# Side-chain changes in a minibinder against ribosome-binding factor A

The target was ribosome-binding factor A from Acidobacteriaceae.

Target sequence: MPEHRAREHHRNRVQDTLREEISVIIDGELSDPRIGSATCTEVTLEPGGKSGHAYIQVVGDEAEEQSTLEGLVAARGYIRSQLLMRLGVRHLPEISFHIDSSEKINARMDTLLTRMKKRSARRANSQSGAART

Starting minibinder: QNIRVRIFLMEDGKTVMFRFEKYSYYGHKKKTVEVIMSKEEFEELVDSDEDYVLIAEFLKALGDEEFNEDVFDFLIEYLKKR

The predicted pose of the binder on its target:
């Protein structure tokens, strides 16, 4: 493979492996009661290999997202230790944890879009009816 | 259409990021744009039905057609003003 494709392919594999392992850890291996039902949806690694980002989808409302975030931050050292051991690596980027609210926000956008389409259709029908004799 | 919109509450609990991702036919990421705002700005945005509907309409337009860079640039400029 071309050199830039090989680096991109390797990075994608590492990111996907981290995503899977983080999901396993947070789904059943943390005892912190702040951590709700959650799944890691994505991991991105910054160039240079010093930092990475894990994006966590949480079941529940905003309060459960915030509670889970606090628990994950508190458990960061443990999660890092588990990842190092499971991956058998000597070095791991610093992982920041972020809440993935994409699904909840998109669902609200879809709801609002449907509501606005109904209002526009009713307004157009009313104006059309009023314009006719 | 191959635009994906992701929305994140960052680790500090105070920052929201919109990430707009364009993908190729085989799933390779072609373009990514990130827009950052405070959580308070985001809450004002999503509490305004007018702003929320406008954003949703742009996202739908991007998803229903081939990527239109002018529509995308307008959406990004709109979000950055917030």
């Amino acid at each position: 493979m071309p050199e830039h494709r090989a680096r991109e392919h390797h990075r994608n594999r590492v990111q996907d492996t981290l995503r899977e392992e983080i999901s396993v850890i947070i789904d059943g291996e943390l005892s912190d009661p702040r951590i709700g039902s959650a799944t890691c949806t994505e991991v991105t690694l910054e160039p240079g290999g010093k930092s990475g980002h894990a994006y966590i989808q949480v079941v529940g409302d905003e309060a459960e997202e915030q509670s889970t975030l606090e628990g994950l931050v508190a458990a960061r050292g443990y999660i890092r230790s588990q990842l190092l051991m499971r991956l058998g690596v000597r070095h791991l980027p610093e992982i920041s944890f972020h809440i993935d609210s994409s699904e909840k926000i998109n669902a609200r956008m879809d709801t609002l879009l449907t509501r606005m389409k109904k209002r526009s259709a009713r307004r157009a029908n009313s104006q059309s009816g009023a314009a006719r004799t | 259409q191959n635009i994906r919109v992701r929305i994140f509450l960052m680790e500090d609990g105070k920052t929201v990021m919109f990430r707009f991702e364009k993908y190729s036919y085989y799933g390779h990421k072609k373009k990514t744009v990130e827009v950052i705002m405070s959580k308070e700005e985001f809450e004002e945005l999503v509490d305004s039905d007018e702003d929320y509907v406008l954003i949703a309409e742009f996202l739908k337009a991007l998803g229903d057609e081939e990527f239109n860079e002018d529509v995308f640039d307008f959406l990004i400029e709109y979000l950055k003003k917030r």

All structures and binding changes described here are computational predictions, not experimental observations.

## The strands and the loop between them

The R19F variant's predicted grip on the target was looser than that of its parent, the starting design. R19, on the binder's second strand, had formed a salt bridge with target E42, whereas phenylalanine made no persistent contact. The bridge from binder R6 to target D100 also disappeared. Losing these charge pairs beside an acidic patch probably explained the decline.

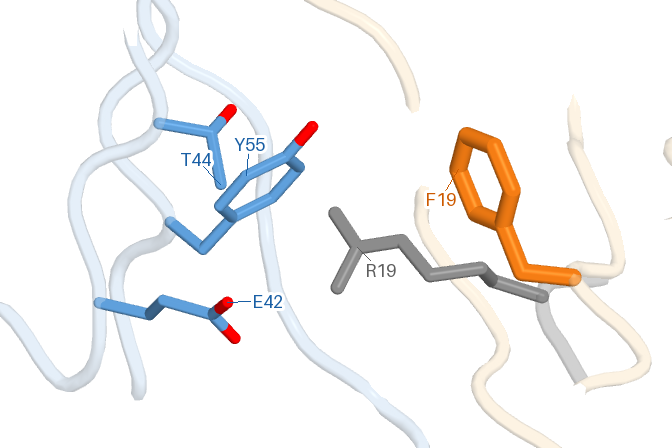
R19F near target E42, T44 and Y55, with the old side chain in gray, the new one in orange and target residues in blue. Only one of the repeated predictions is pictured each time, with dashes for its possible hydrogen bonds; only those that persist from model to model count as bonds in the text.

The M10V variant was predicted to bind less strongly than the parent. M10, in the loop after the binder's first strand, had rested against target H98. Valine only grazed target L69, F97 and H98, suggesting that it was too short to replace methionine.

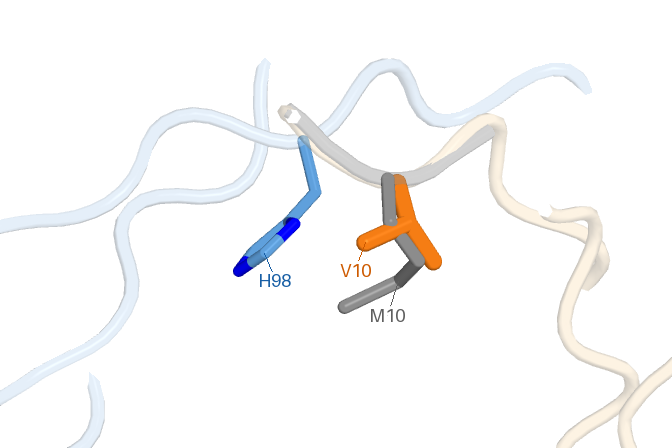
M10V beside target H98.

Introducing E11R sharply lowered predicted binding. Binder E11, in the same loop, had formed a salt bridge with target R76, packed against V73, S96 and F97, and hydrogen-bonded to the F97 backbone. The variant could not be placed reliably on the target, so its contacts were unknown, but repulsion between the new arginine and target R76 was a plausible cause.

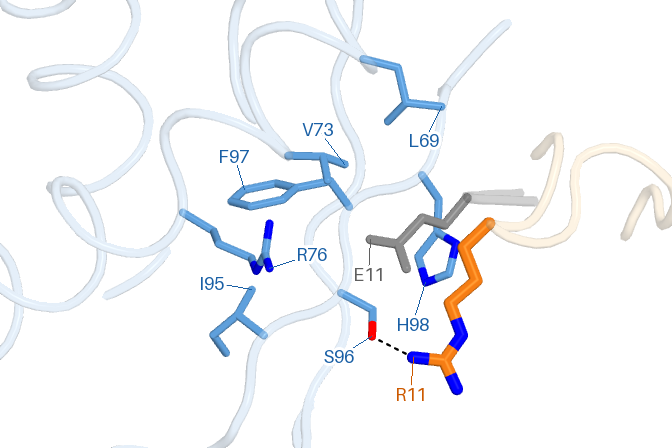
E11R with target V73, R76, S96, F97 and H98.

Given R6L, the model expected essentially unaltered binding. On the binder's first strand, R6 had hydrogen-bonded to target T41 and paired with E42 and D100. Leucine instead lay against target S102, while binder D49 gained a salt bridge with target R108 and binder V53 reached target L112. These contacts may have offset the losses. The parent was retained.

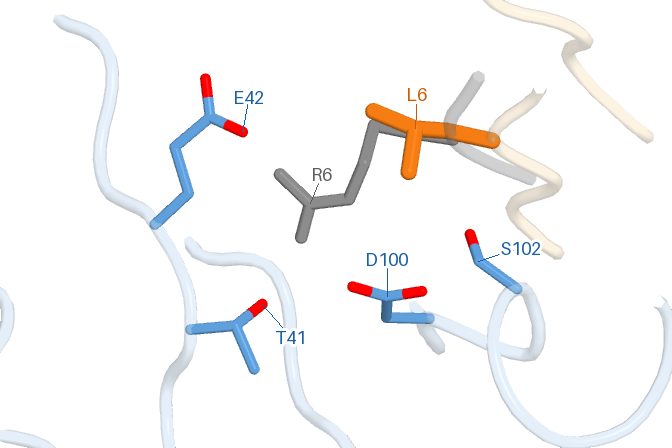
R6L with target T41, E42, D100 and S102.

## The second helix and the loops

The binding prediction for K60R was no appreciable change. K60, on the binder's second helix, had packed against target L113, which arginine only brushed. That contact apparently contributed little, and the change was not kept.

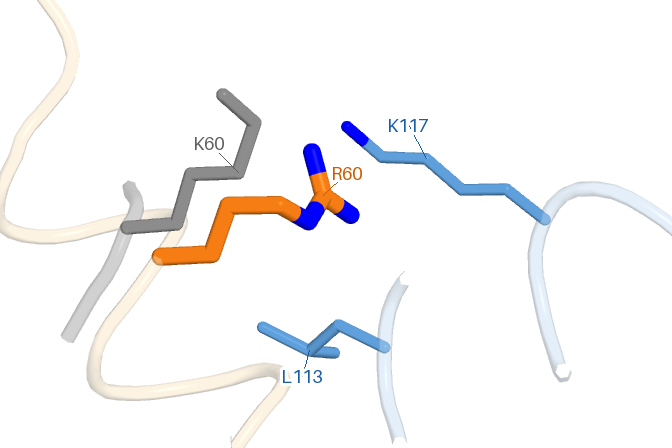
K60R near target L113 and K117.

The M10A variant's modelled grip was far looser than the parent's. Like valine, alanine made only glancing contact with target L69, F97 and H98. Neighbouring binder E11 also lost its packing on target F97 and its backbone hydrogen bond to H98, although it gained one to F97. The larger penalty suggested that the side chain at position 10 both covered H98 and helped seat the loop.

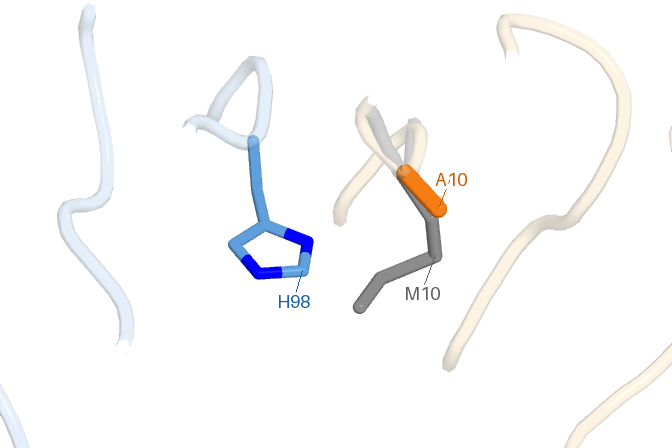
M10A beside target H98.

The A56V variant was predicted to bind more strongly than the parent. A56, on the binder's second helix, had touched target M109 and L113. Valine contacted only M109, but binder V53 gained L112 and L113, and binder D49 paired with target R108. Binder Y52 lost contact with R108 and L112, and binder I55 with M109. The larger nonpolar side chain may have settled the helix more favorably against the target's hydrophobic helical face. A56V became the parent.

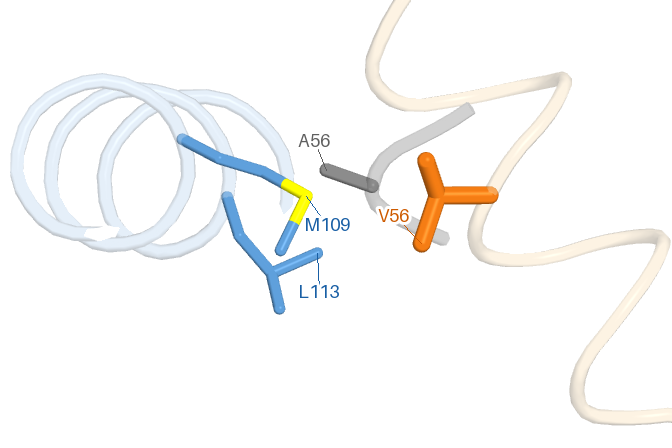
A56V with target M109 and L113.

Introducing E11L into this parent greatly reduced predicted binding. Leucine packed against target L69 and kept the backbone hydrogen bond to H98, but lost the R76 salt bridge and the contacts with V73, S96 and F97. Since a neutral residue also fared badly, this binder position appeared to need the glutamate's own interactions, beyond simply avoiding positive charge.

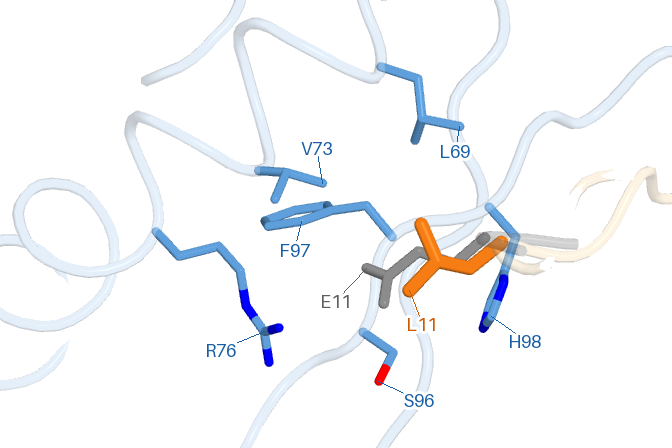
E11L with target L69, V73, R76, F97 and H98.

Given D12I, the model expected severely diminished binding and found no dependable placement for the binder. D12, a binder loop residue, had made no persistent target contact, so the contacts did not explain the result. Aspartate often stabilizes turns, and a β-branched replacement may have distorted the loop carrying M10 and E11.

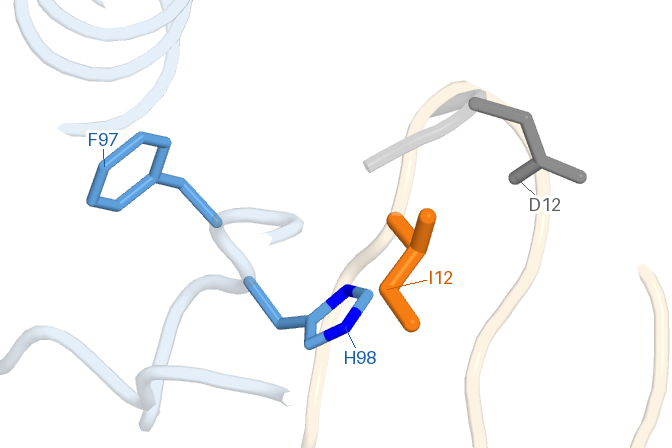
D12I, with the variant overlaid on the parent's pose, near target F97 and H98.

The predicted effect of Y25F on binding was negligible. Neither side chain at this binder loop position made steady contact with the target, consistent with the hydroxyl being dispensable. The parent remained A56V.

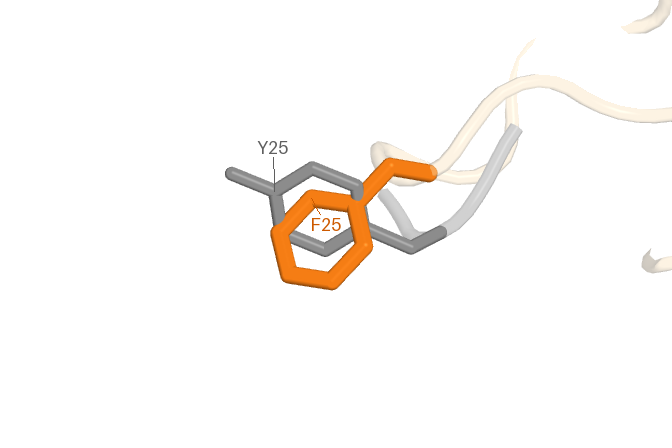
Y25F, with no target residue close enough to be drawn.

The Y52F variant's computed grip was tighter than the parent's. At this position on the binder's second helix, both rings packed against target I105 and M109, and the backbone hydrogen bond from binder V46 to target R108 was lost. The contacts therefore offered no direct explanation, although removing a hydroxyl may have reduced the cost of burying the ring against nonpolar side chains. A56V/Y52F became the parent.

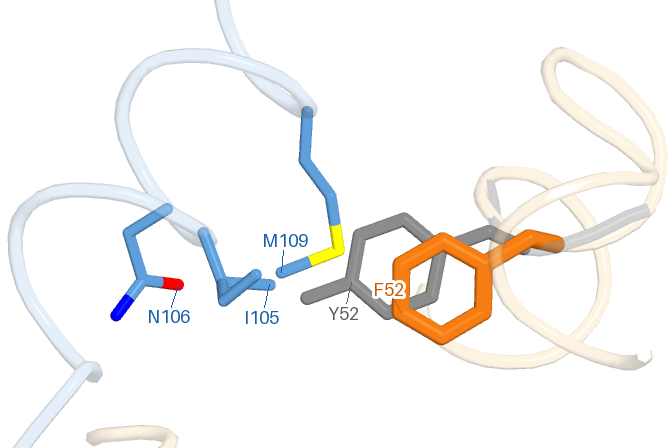
Y52F with target I105, N106 and M109.

Assessed again on the new parent, the E11L variant was predicted to bind far less strongly. Leucine once more traded the glutamate's contacts with target V73, R76, S96 and F97 for packing on L69. Hydrogen bonds regained elsewhere, including that of binder V46 to target R108, evidently did not compensate.

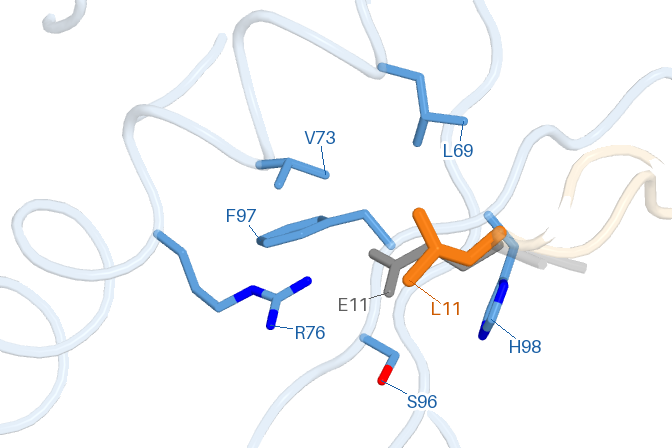
E11L in the A56V/Y52F parent, with target L69, V73, R76 and F97.

Introducing M10F lowered predicted binding. Phenylalanine packed against target H98 as methionine had, although binder I7 lost its packing on target S102. Together with valine and alanine, this suggested that bulk alone was insufficient and that methionine's length and flexibility suited the site.

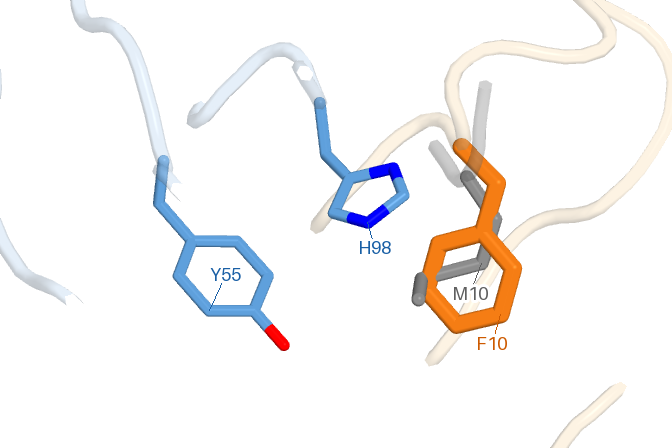
M10F with target Y55 and H98.

## The helical contacts and the first strand

Given V53E, the model expected much weaker binding. V53, on the binder's second helix, had packed against target M109, L112, L113 and M116. Glutamate kept L112 and M116 and formed a salt bridge with target R119, but binder E50 lost its own contacts with R119 and M116. The bridge had merely changed hands, and placing a charge on this hydrophobic surface was probably costly.

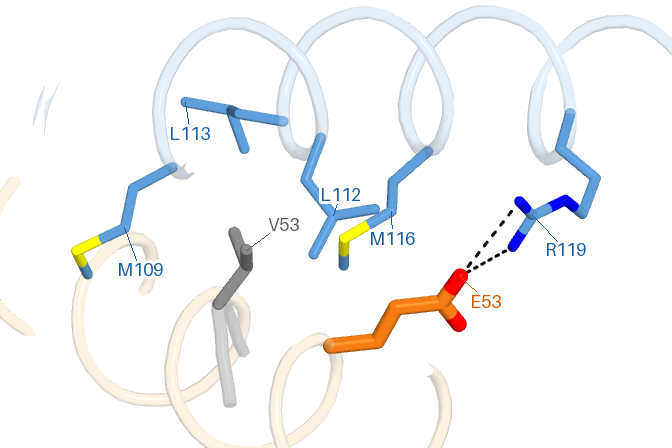
V53E with target M109, L112, L113, M116 and R119.

The binding prediction for E50L was a loss. E50, on the same binder helix, had packed against target M116 and paired with R119. Leucine preserved only the packing, and binder V53 and L54 both lost contact with M116. The salt bridge may thus have held this end of the helix against the target.

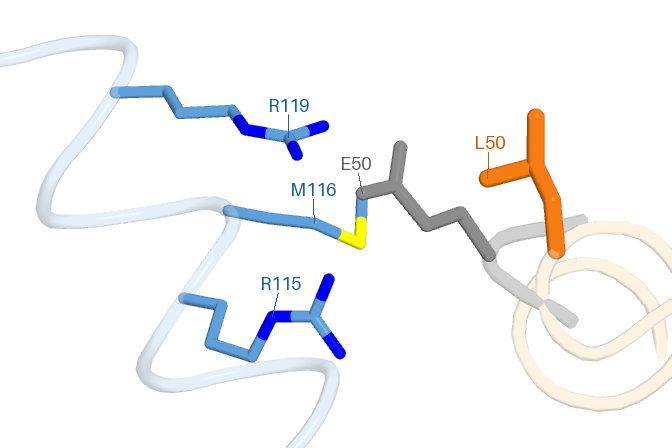
E50L with target R115, M116 and R119.

The I7L variant's predicted grip was looser than the parent's. I7, on the binder's first strand, had made backbone hydrogen bonds with target S101 and S102 and packed against S102 and I105. Leucine kept those bonds and the I105 contact but lay against S101 instead of S102, and binder V53 lost target M109. With so much preserved, the decline may have reflected isoleucine's shape and its greater preference for strands.

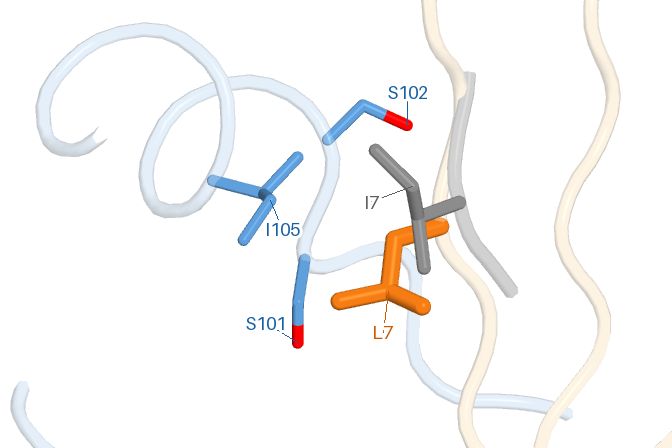
I7L with target S101, S102 and I105.

The F42D variant was predicted to bind much less strongly than the parent. F42, on the binder's first helix, had packed against target I105. Aspartate made no lasting contact, and the binder shifted on the target, losing the backbone hydrogen bond from its V5 to target N106 and the packing of its E50 on target M116. Replacing a large nonpolar ring with a small charged group probably removed support for the original orientation.

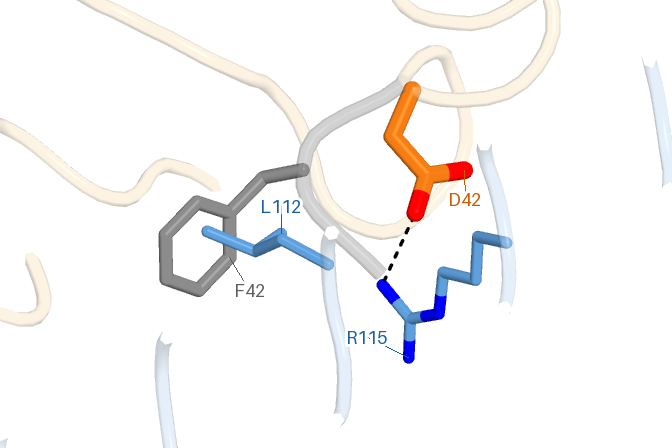
F42D, with the parent overlaid on the shifted pose, near target L112 and R115.

## The resulting design

The best design was A56V/Y52F, with a confidently modelled interface and predicted binding far stronger than that of the starting design.

Final sequence: QNIRVRIFLMEDGKTVMFRFEKYSYYGHKKKTVEVIMSKEEFEELVDSDEDFVLIVEFLKALGDEEFNEDVFDFLIEYLKKR

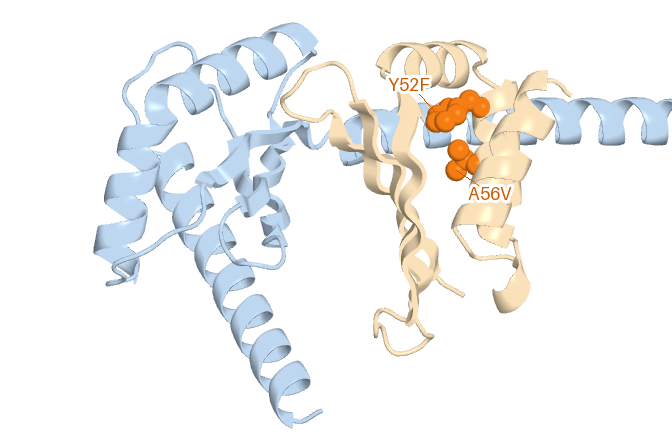
The final complex, with the target in pale blue, the binder in pale orange and the changed side chains, F52 and V56, as orange spheres.

## What the target asks of a binder

The predictions favored a binder that paired its first strand with the target backbone, through L9 to target I99 and I7 to target S101 and S102, with isoleucine preferred to leucine at position 7. In the following loop, they favored methionine at 10 against target H98, glutamate at 11 opposite target R76, and aspartate at 12, perhaps for loop shape. Arginine at binder position 19 suited target E42, whereas binder R6, Y25 and K60 tolerated the replacements tried.

Against the target's helical face of I105, M109, L112, L113 and M116, the predictions favored nonpolar binder side chains: phenylalanine at 42 and 52, and valine at 53 and 56. Both gains came from modest increases in hydrophobicity there. Negative charge was favored at the rim, where binder E50 met target R119. The changes to avoid were acidic residues at binder positions 42 and 53, shorter or aromatic replacements for M10, isoleucine at 12, and removal of the charges at 11, 19 and 50.